# Side-chain changes in a minibinder against a ComF family protein

A small, polar threonine lies among alanines and larger aliphatic residues on a helical face of the target, a bacterial ComF family protein. A 63-residue minibinder is modelled against this face. All structures and effects described here come from computation, and none has been checked by experiment.

Target sequence: MDVNVKDIPGEWDLGYSLDWQTLSSIPIGHNAYGYMQYETTRPPIGEALFQLKYRSDYSQIPLIAAQMATTLAERFQNTSLVIPMPASRVRARQPVAEIAREYARIMGLPCIENLLVKTTPTAALKDMRTKEEREAALLNAFTCNNVLVEGTHNVLIIDDLYDTGASLEAATRVLRSYPRVGQIYVATVTRR

Starting binder sequence: MSEETEKKIEKYRKIQDLILFMIIELAENDDPKLSKEDKRKIIRLLIRLHAAFQKEIKELEKQ

Computed backbone of the complex, before any changes:
């Protein structure tokens, strides 16, 4: 697929996103119920992610993971292990975790999902009214488990979307406290 | 951009799609005739080949 790779800023050592989540969203008029309808244009990888997340097209998982591998392998050549960003909700399928597992399988790397886990449900973050309240909740959102063998391990975090980077920075700070973690890399499928 | 350049870009993108398909199929393949070591080497070469075509496409798009 065609992509438009960009650096994503944050406290990690390297971070990239493959492309935009959307290119345009244009109002086209109201439907029969009075709601505004939009025509949305997405880049190829944004469309693949949309089909996966909102149309349950799980055939997109190997395509997204293979595209991440072909795009980012050289940039991330010193990666020791892969983790998904922990999901905020319990679901039957976890798209981010499945992409991370497939990427790791393609690259021949371990995927260590129990290294970083959610401590507190983040659903309450949308009910918080101030930036300070949201930042305080994120400081305790993640737990890093002592599951790595001796040595220094470079960790790649995979997530679906880069927006503010707040959750990815919270995850990065928690991982930095673990002496067995060396470099921290971040990859997202899309950015906004 | 010329029609000839556009056709060349389209050809390279078709090759990239075939490369992605081969990576996916190899990563999912359990055929004992191909060792895990050789499969890994082939996938690494396919990743490099895809990236090389991407660089060529980007150079052609500048013309």
């Amino acid at each position: 697929m065609d992509v438009n790779v960009k650096d994503i800023p944050g406290e990690w050592d390297l971070g990239y996103s493959l492309d935009w989540q959307t290119l345009s969203s244009i109002p086209i008029g109201h439907n029969a119920y009075g709601y505004m309808q939009y025509e949305t244009t997405r880049p190829p990888i944004g469309e693949a992610l949309f089909q996966l997340k909102y149309r349950s097209d799980y055939s997109q998982i190997p395509l997204i993971a293979a595209q991440m591998a072909t795009t980012l392998a050289e940039r991330f050549q010193n990666t020791s292990l892969v983790i998904p960003m922990p999901a905020s909700r319990v679901r039957a399928r976890q798209p981010v975790a499945e992409i991370a597992r497939e990427y790791a399988r393609i690259m021949g790397l371990p995927c260590i999902e129990n290294l970083l886990v959610k401590t507190t449900p983040t659903a309450a973050l949308k009910d918080m009214r101030t930036k300070e309240e949201r930042e305080a909740a994120l400081l305790n959102a993640f737990t890093c488990n002592n599951v790595l063998v001796e040595g220094t391990h470079n960790v790649l975090i995979i997530d679906d979307l880069y927006d503010t980077g707040a959750s990815l920075e919270a995850a990065t700070r928690v991982l930095r406290s673990y002496p067995r973690v060396g470099q921290i890399y971040v990859a997202t499928v899309t950015r906004r | 951009m010329s029609e000839e350049t556009e056709k060349k870009i389209e050809k390279y993108r078709k090759i990239q799609d075939l490369i992605l398909f081969m990576i996916i199929e190899l990563a999912e393949n359990d055929d004992p005739k191909l060792s895990k070591e050789d499969k890994r080497k082939i996938i690494r070469l396919l990743i490099r080949l895809h990236a090389a075509f991407q660089k060529e496409i980007k150079e052609l798009e500048k013309q």

The threonine is target Thr70, part of a stretch that includes Pro62, Leu63, Ala66 and Gln67. The site also takes in target Glu102 to Gly108 and the N-terminal Met1 and Asp2. Each design is built on, and compared with, the reference: the best binder so far, initially the starting sequence.

## The first binder helix

The first design carries Ile23Glu, replacing a side chain that rests against target Ile106. Predicted affinity is essentially unchanged, and the mutation is not kept. Glu23 leaves Ile106 and hydrogen-bonds to target Thr70, while elsewhere binder Asp17 gains a hydrogen bond to the target Met1 backbone and binder Lys58 loses its salt bridge to target Asp2. The gains and losses may roughly cancel.

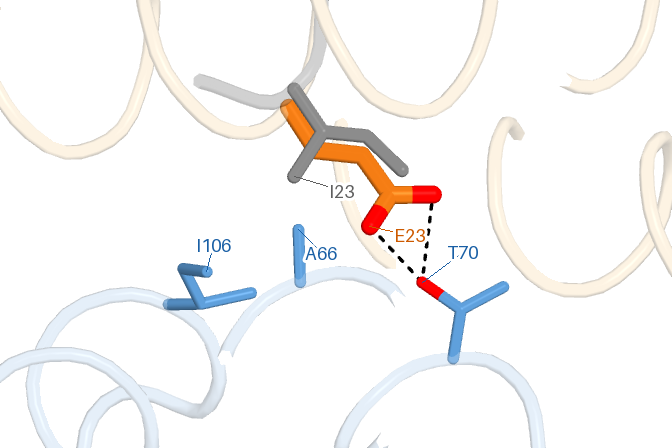
Ile23Glu with target Ala66, Thr70 and Ile106, the old side chain in gray, the new in orange and target residues in blue. Dashes in these pictures mark polar contacts in a single prediction; only those that persist from model to model count as bonds in the text.

Asp17Leu alters a residue that only grazes target Met1. Predicted affinity is higher, and this design becomes the reference. Leu17 itself just brushes target Leu63, but binder Leu20, already against target Ala66 and Thr70, now also meets Leu63 and Gln67. Removing a charge beside this largely nonpolar patch may let the helix settle more closely.

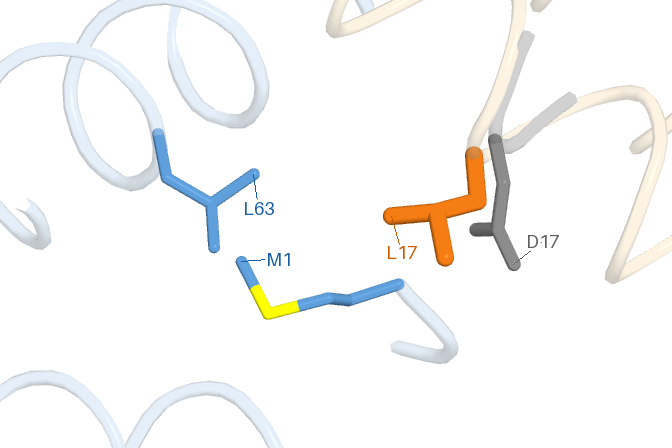
Asp17Leu with target Met1 and Leu63.

Ala27Trp puts the largest side chain where a methyl group touches target Ile106. The result is a much lower predicted affinity, with no reliable binding arrangement. The rigid indole ring probably cannot fit where the helix passes so near the target.

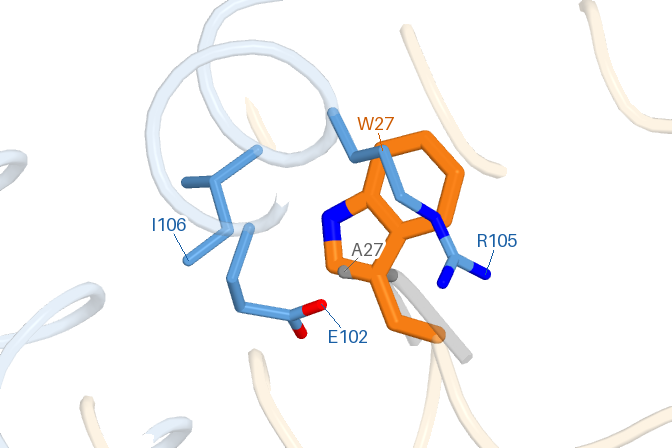
Ala27Trp with target Glu102, Arg105 and Ile106.

## The surfaces around target Thr70 and Ile106

The next design combines Leu20Val and His50Glu. Binder Leu20 spans target Leu63, Ala66, Gln67 and Thr70, and His50, on the second helix, also lies against Thr70. Predicted affinity falls sharply, and the complex cannot be modelled with confidence. Valine's shorter reach, glutamate's charge or both could be responsible.

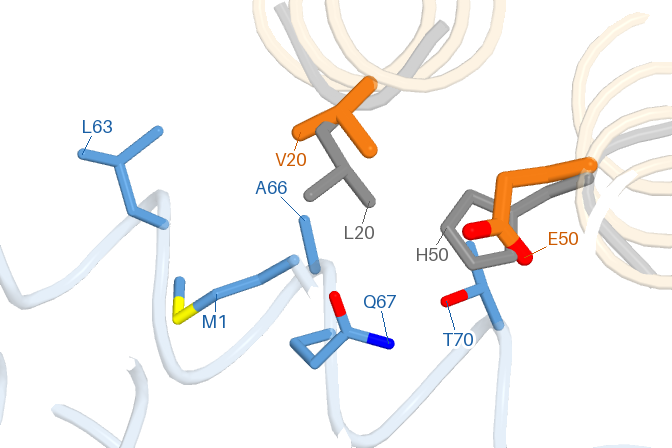
Leu20Val and His50Glu with target Met1, Leu63, Ala66, Gln67 and Thr70.

Ala27Met returns to the alanine facing target Ile106. Predicted affinity stays about level, so the reference stands. Met27 contacts both Ile106 and target Arg105, with a backbone hydrogen bond to the latter, while binder Ile24 loses touch with target Ala66. A flexible chain can apparently find room that tryptophan cannot, though without net benefit.

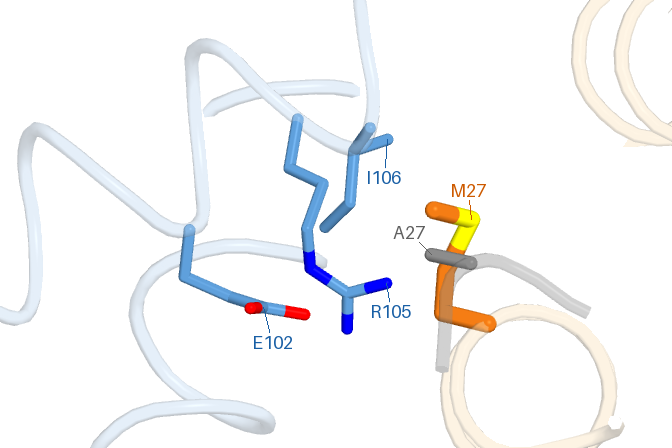
Ala27Met with target Glu102, Arg105 and Ile106.

Leu20Lys introduces a charge at the leucine covering target Leu63, Ala66, Gln67 and Thr70. This design has a far lower predicted affinity. Lys20 hydrogen-bonds to Gln67 and still reaches Thr70, but gives up Leu63 and Ala66. Neither that bond nor new contacts elsewhere, such as binder Phe21 with Leu63, seem to replace the lost hydrophobic fit.

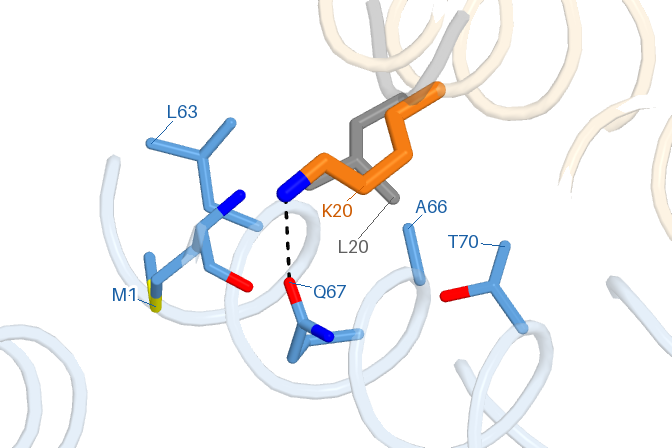
Leu20Lys with target Met1, Leu63, Ala66, Gln67 and Thr70.

His50Asp exchanges the imidazole beside target Thr70 for a carboxylate. Predicted affinity is much lower. Asp50 still touches Thr70, so the contacts do not explain the loss. One possibility is the cost of stripping water from a negative charge that has no partner.

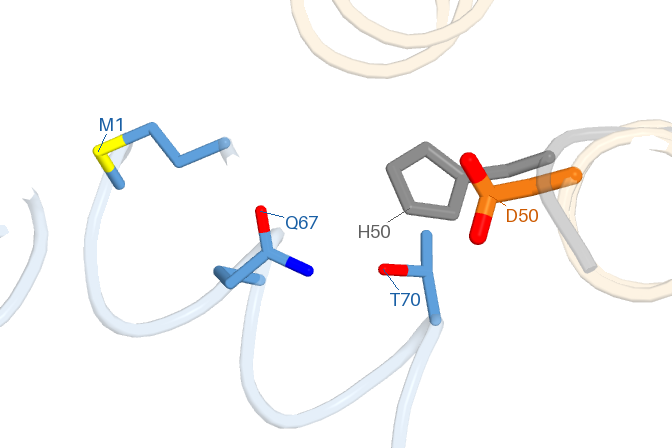
His50Asp with target Met1, Gln67 and Thr70.

His50Asn places a neutral amide at the same contact with target Thr70. Here predicted affinity is comparable to that of the reference, which is retained. Asn50 also maintains the contact. Because asparagine and aspartate are nearly the same shape, their different outcomes point to charge as the problem. Charge may also have contributed in the design containing His50Glu.

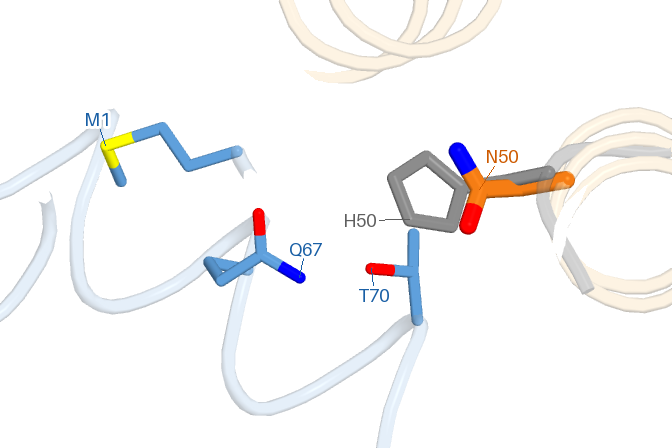
His50Asn with target Met1, Gln67 and Thr70.

## The rim near target Leu63 and Glu102

Phe21Tyr and the loop mutation Asn29Ser change residues that have no persistent contact with the target. Together they give a higher predicted affinity, and both pass into the new reference. Tyr21 lightly touches target Leu63, and Ser29 makes no lasting contact. This offers little explanation, and the gain cannot be assigned to either mutation.

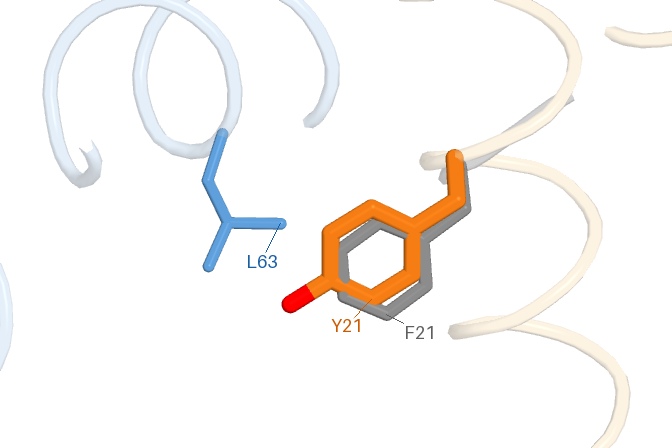
Phe21Tyr with target Leu63.

Glu28Arg reverses a charge that sits near the similarly negative target Glu102. Predicted affinity scarcely moves, and Glu28 is kept. Arg28 does form a salt bridge with Glu102 and leans against target Pro62. Ion pairs at an interface edge often add little, since water competes for both partners, and that may be the case here.

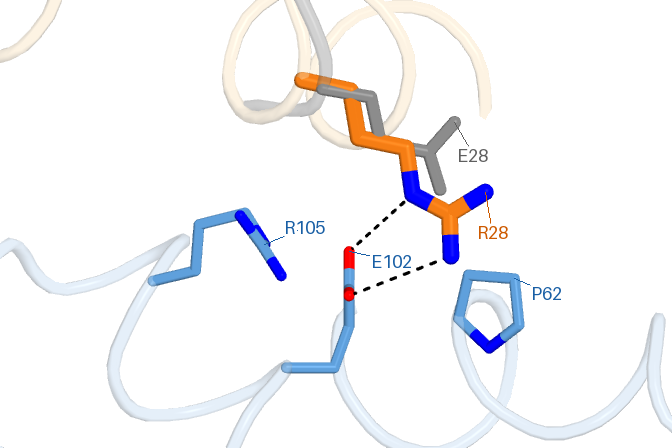
Glu28Arg with target Pro62, Glu102 and Arg105.

## The target N-terminus and the central patch

Tyr21Met and Gln54Tyr replace residues in slight contact with target Leu63 and Asp2, respectively. The pair leaves predicted affinity far lower. Met21 still skims Leu63, Tyr54 meets target Val3, binder His50 hydrogen-bonds to target Thr70, and binder Lys58 pairs with Asp2. However, binder Leu20 loses Leu63. That central contact may be worth more than the additions, although either mutation could cause its loss.

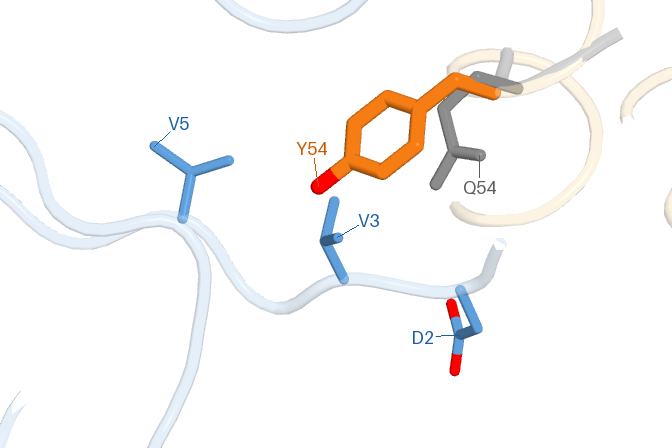
Gln54Tyr with target Asp2, Val3 and Val5.

Another design pairs Tyr21Phe with Ile24Met. Binder Tyr21 is at the fringe of target Leu63, whereas Ile24 sits against target Pro62, Leu63 and Ala66. A large drop in predicted affinity follows. Phe21 makes no stable contact, and Met24 holds Pro62 and Leu63 but loses Ala66. Branched isoleucine may fill this surface better than methionine, but its effect is not separated from removal of the tyrosine hydroxyl.

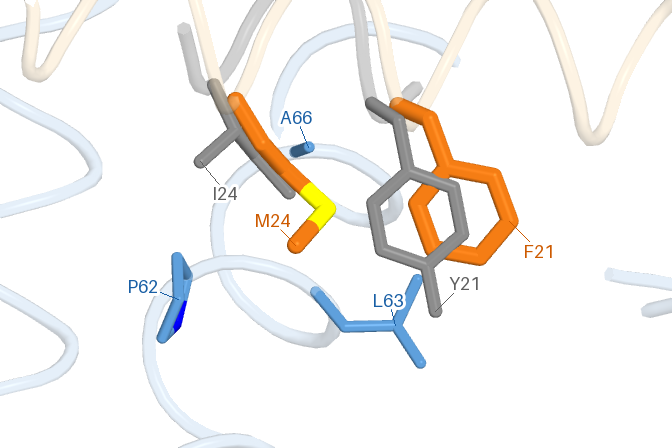
Ile24Met and Tyr21Phe with target Pro62, Leu63 and Ala66.

Arg13Gly removes a side chain salt-bridged to target Asp2, and the accompanying Leu20Thr shortens the one spanning target Leu63, Ala66, Gln67 and Thr70. Predicted affinity is markedly lower. Gly13 has no lasting contact, and Thr20 only grazes Leu63 and Ala66, although binder Tyr21 gains fuller contact with Leu63 and binder Lys58 pairs with Asp2. Lost packing, the missing arginine and glycine's tendency to destabilize helices could each contribute.

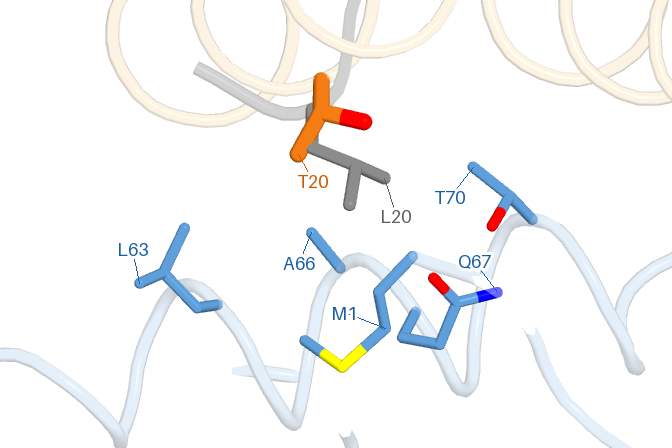
Leu20Thr with target Met1, Leu63, Ala66, Gln67 and Thr70.

## The target surface from Glu102 to Met107

Ile43Lys changes a second-helix residue that lies against target Ile106. Predicted affinity is far below that of the reference. Lys43 hydrogen-bonds to the backbone of target Ile106 and Met107, but the nonpolar contact is gone. These bonds probably fail to repay the lost packing and the partial burial of a charge.

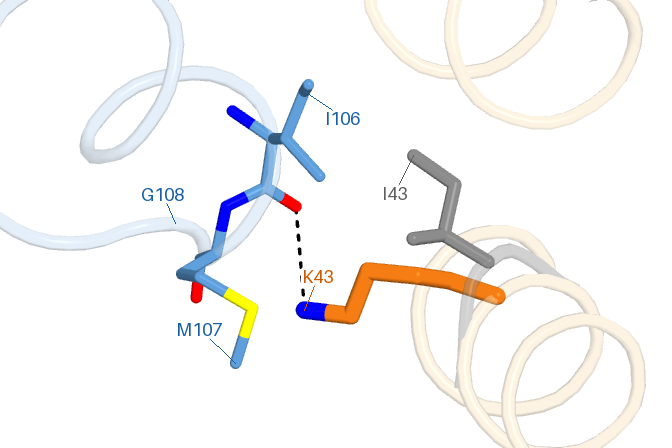
Ile43Lys with target Ile106, Met107 and Gly108.

Glu28Lys substitutes an amine for the carboxylate near target Glu102. There is no appreciable change in predicted affinity, and the reference stays. Lys28 forms no salt bridge and merely brushes target Arg105. Along with the arginine result, this suggests that charge at position 28 matters little.

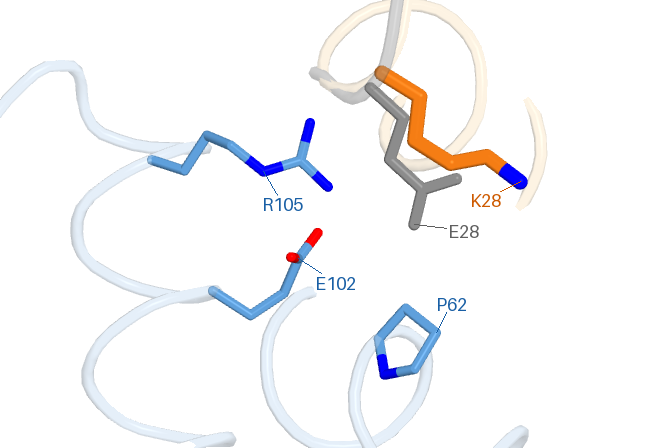
Glu28Lys with target Pro62, Glu102 and Arg105.

## The whole interface

The best design carries Asp17Leu, Phe21Tyr and Asn29Ser. Its predicted affinity is much higher than that of the starting binder, and its interface is modelled with confidence.

Final binder sequence: MSEETEKKIEKYRKIQLLILYMIIELAESDDPKLSKEDKRKIIRLLIRLHAAFQKEIKELEKQ

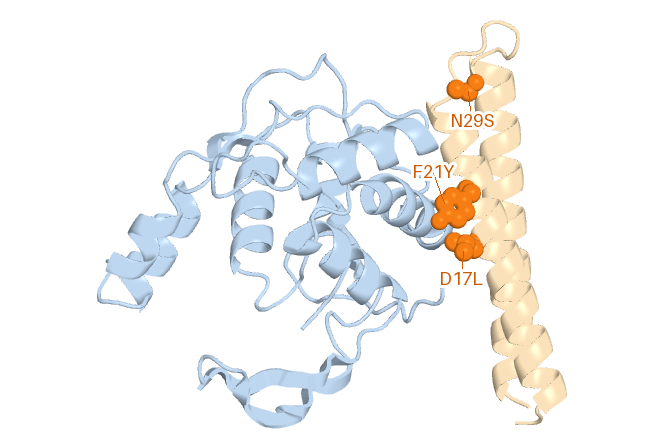
The final complex, with the target in pale blue, the binder in pale orange and side chains that differ from the start as orange spheres.

The predictions favor an aliphatic center: binder Leu20 across target Leu63, Ala66, Gln67 and Thr70, Ile24 against target Pro62, Leu63 and Ala66, and Ile43 against target Ile106. Lysine at 20 or 43 is strongly disfavored despite new hydrogen bonds. Shorter residues at 20 and methionine at 24 also fare poorly, though only in combination with other mutations.

Beside target Thr70, where binder Ile47 also rests, the models prefer histidine or neutral asparagine to aspartate at position 50. Position 27 accepts alanine or flexible methionine, but not tryptophan. At the rim, leucine is favored over aspartate at 17, and Tyr21 with Ser29 is favored as a pair. Binder Arg13 supplies a salt bridge to target Asp2, whose individual value is untested. Position 23 tolerates glutamate and position 28 either charge, but the predictions give no reason to trade central hydrophobic contacts for extra polar bonds.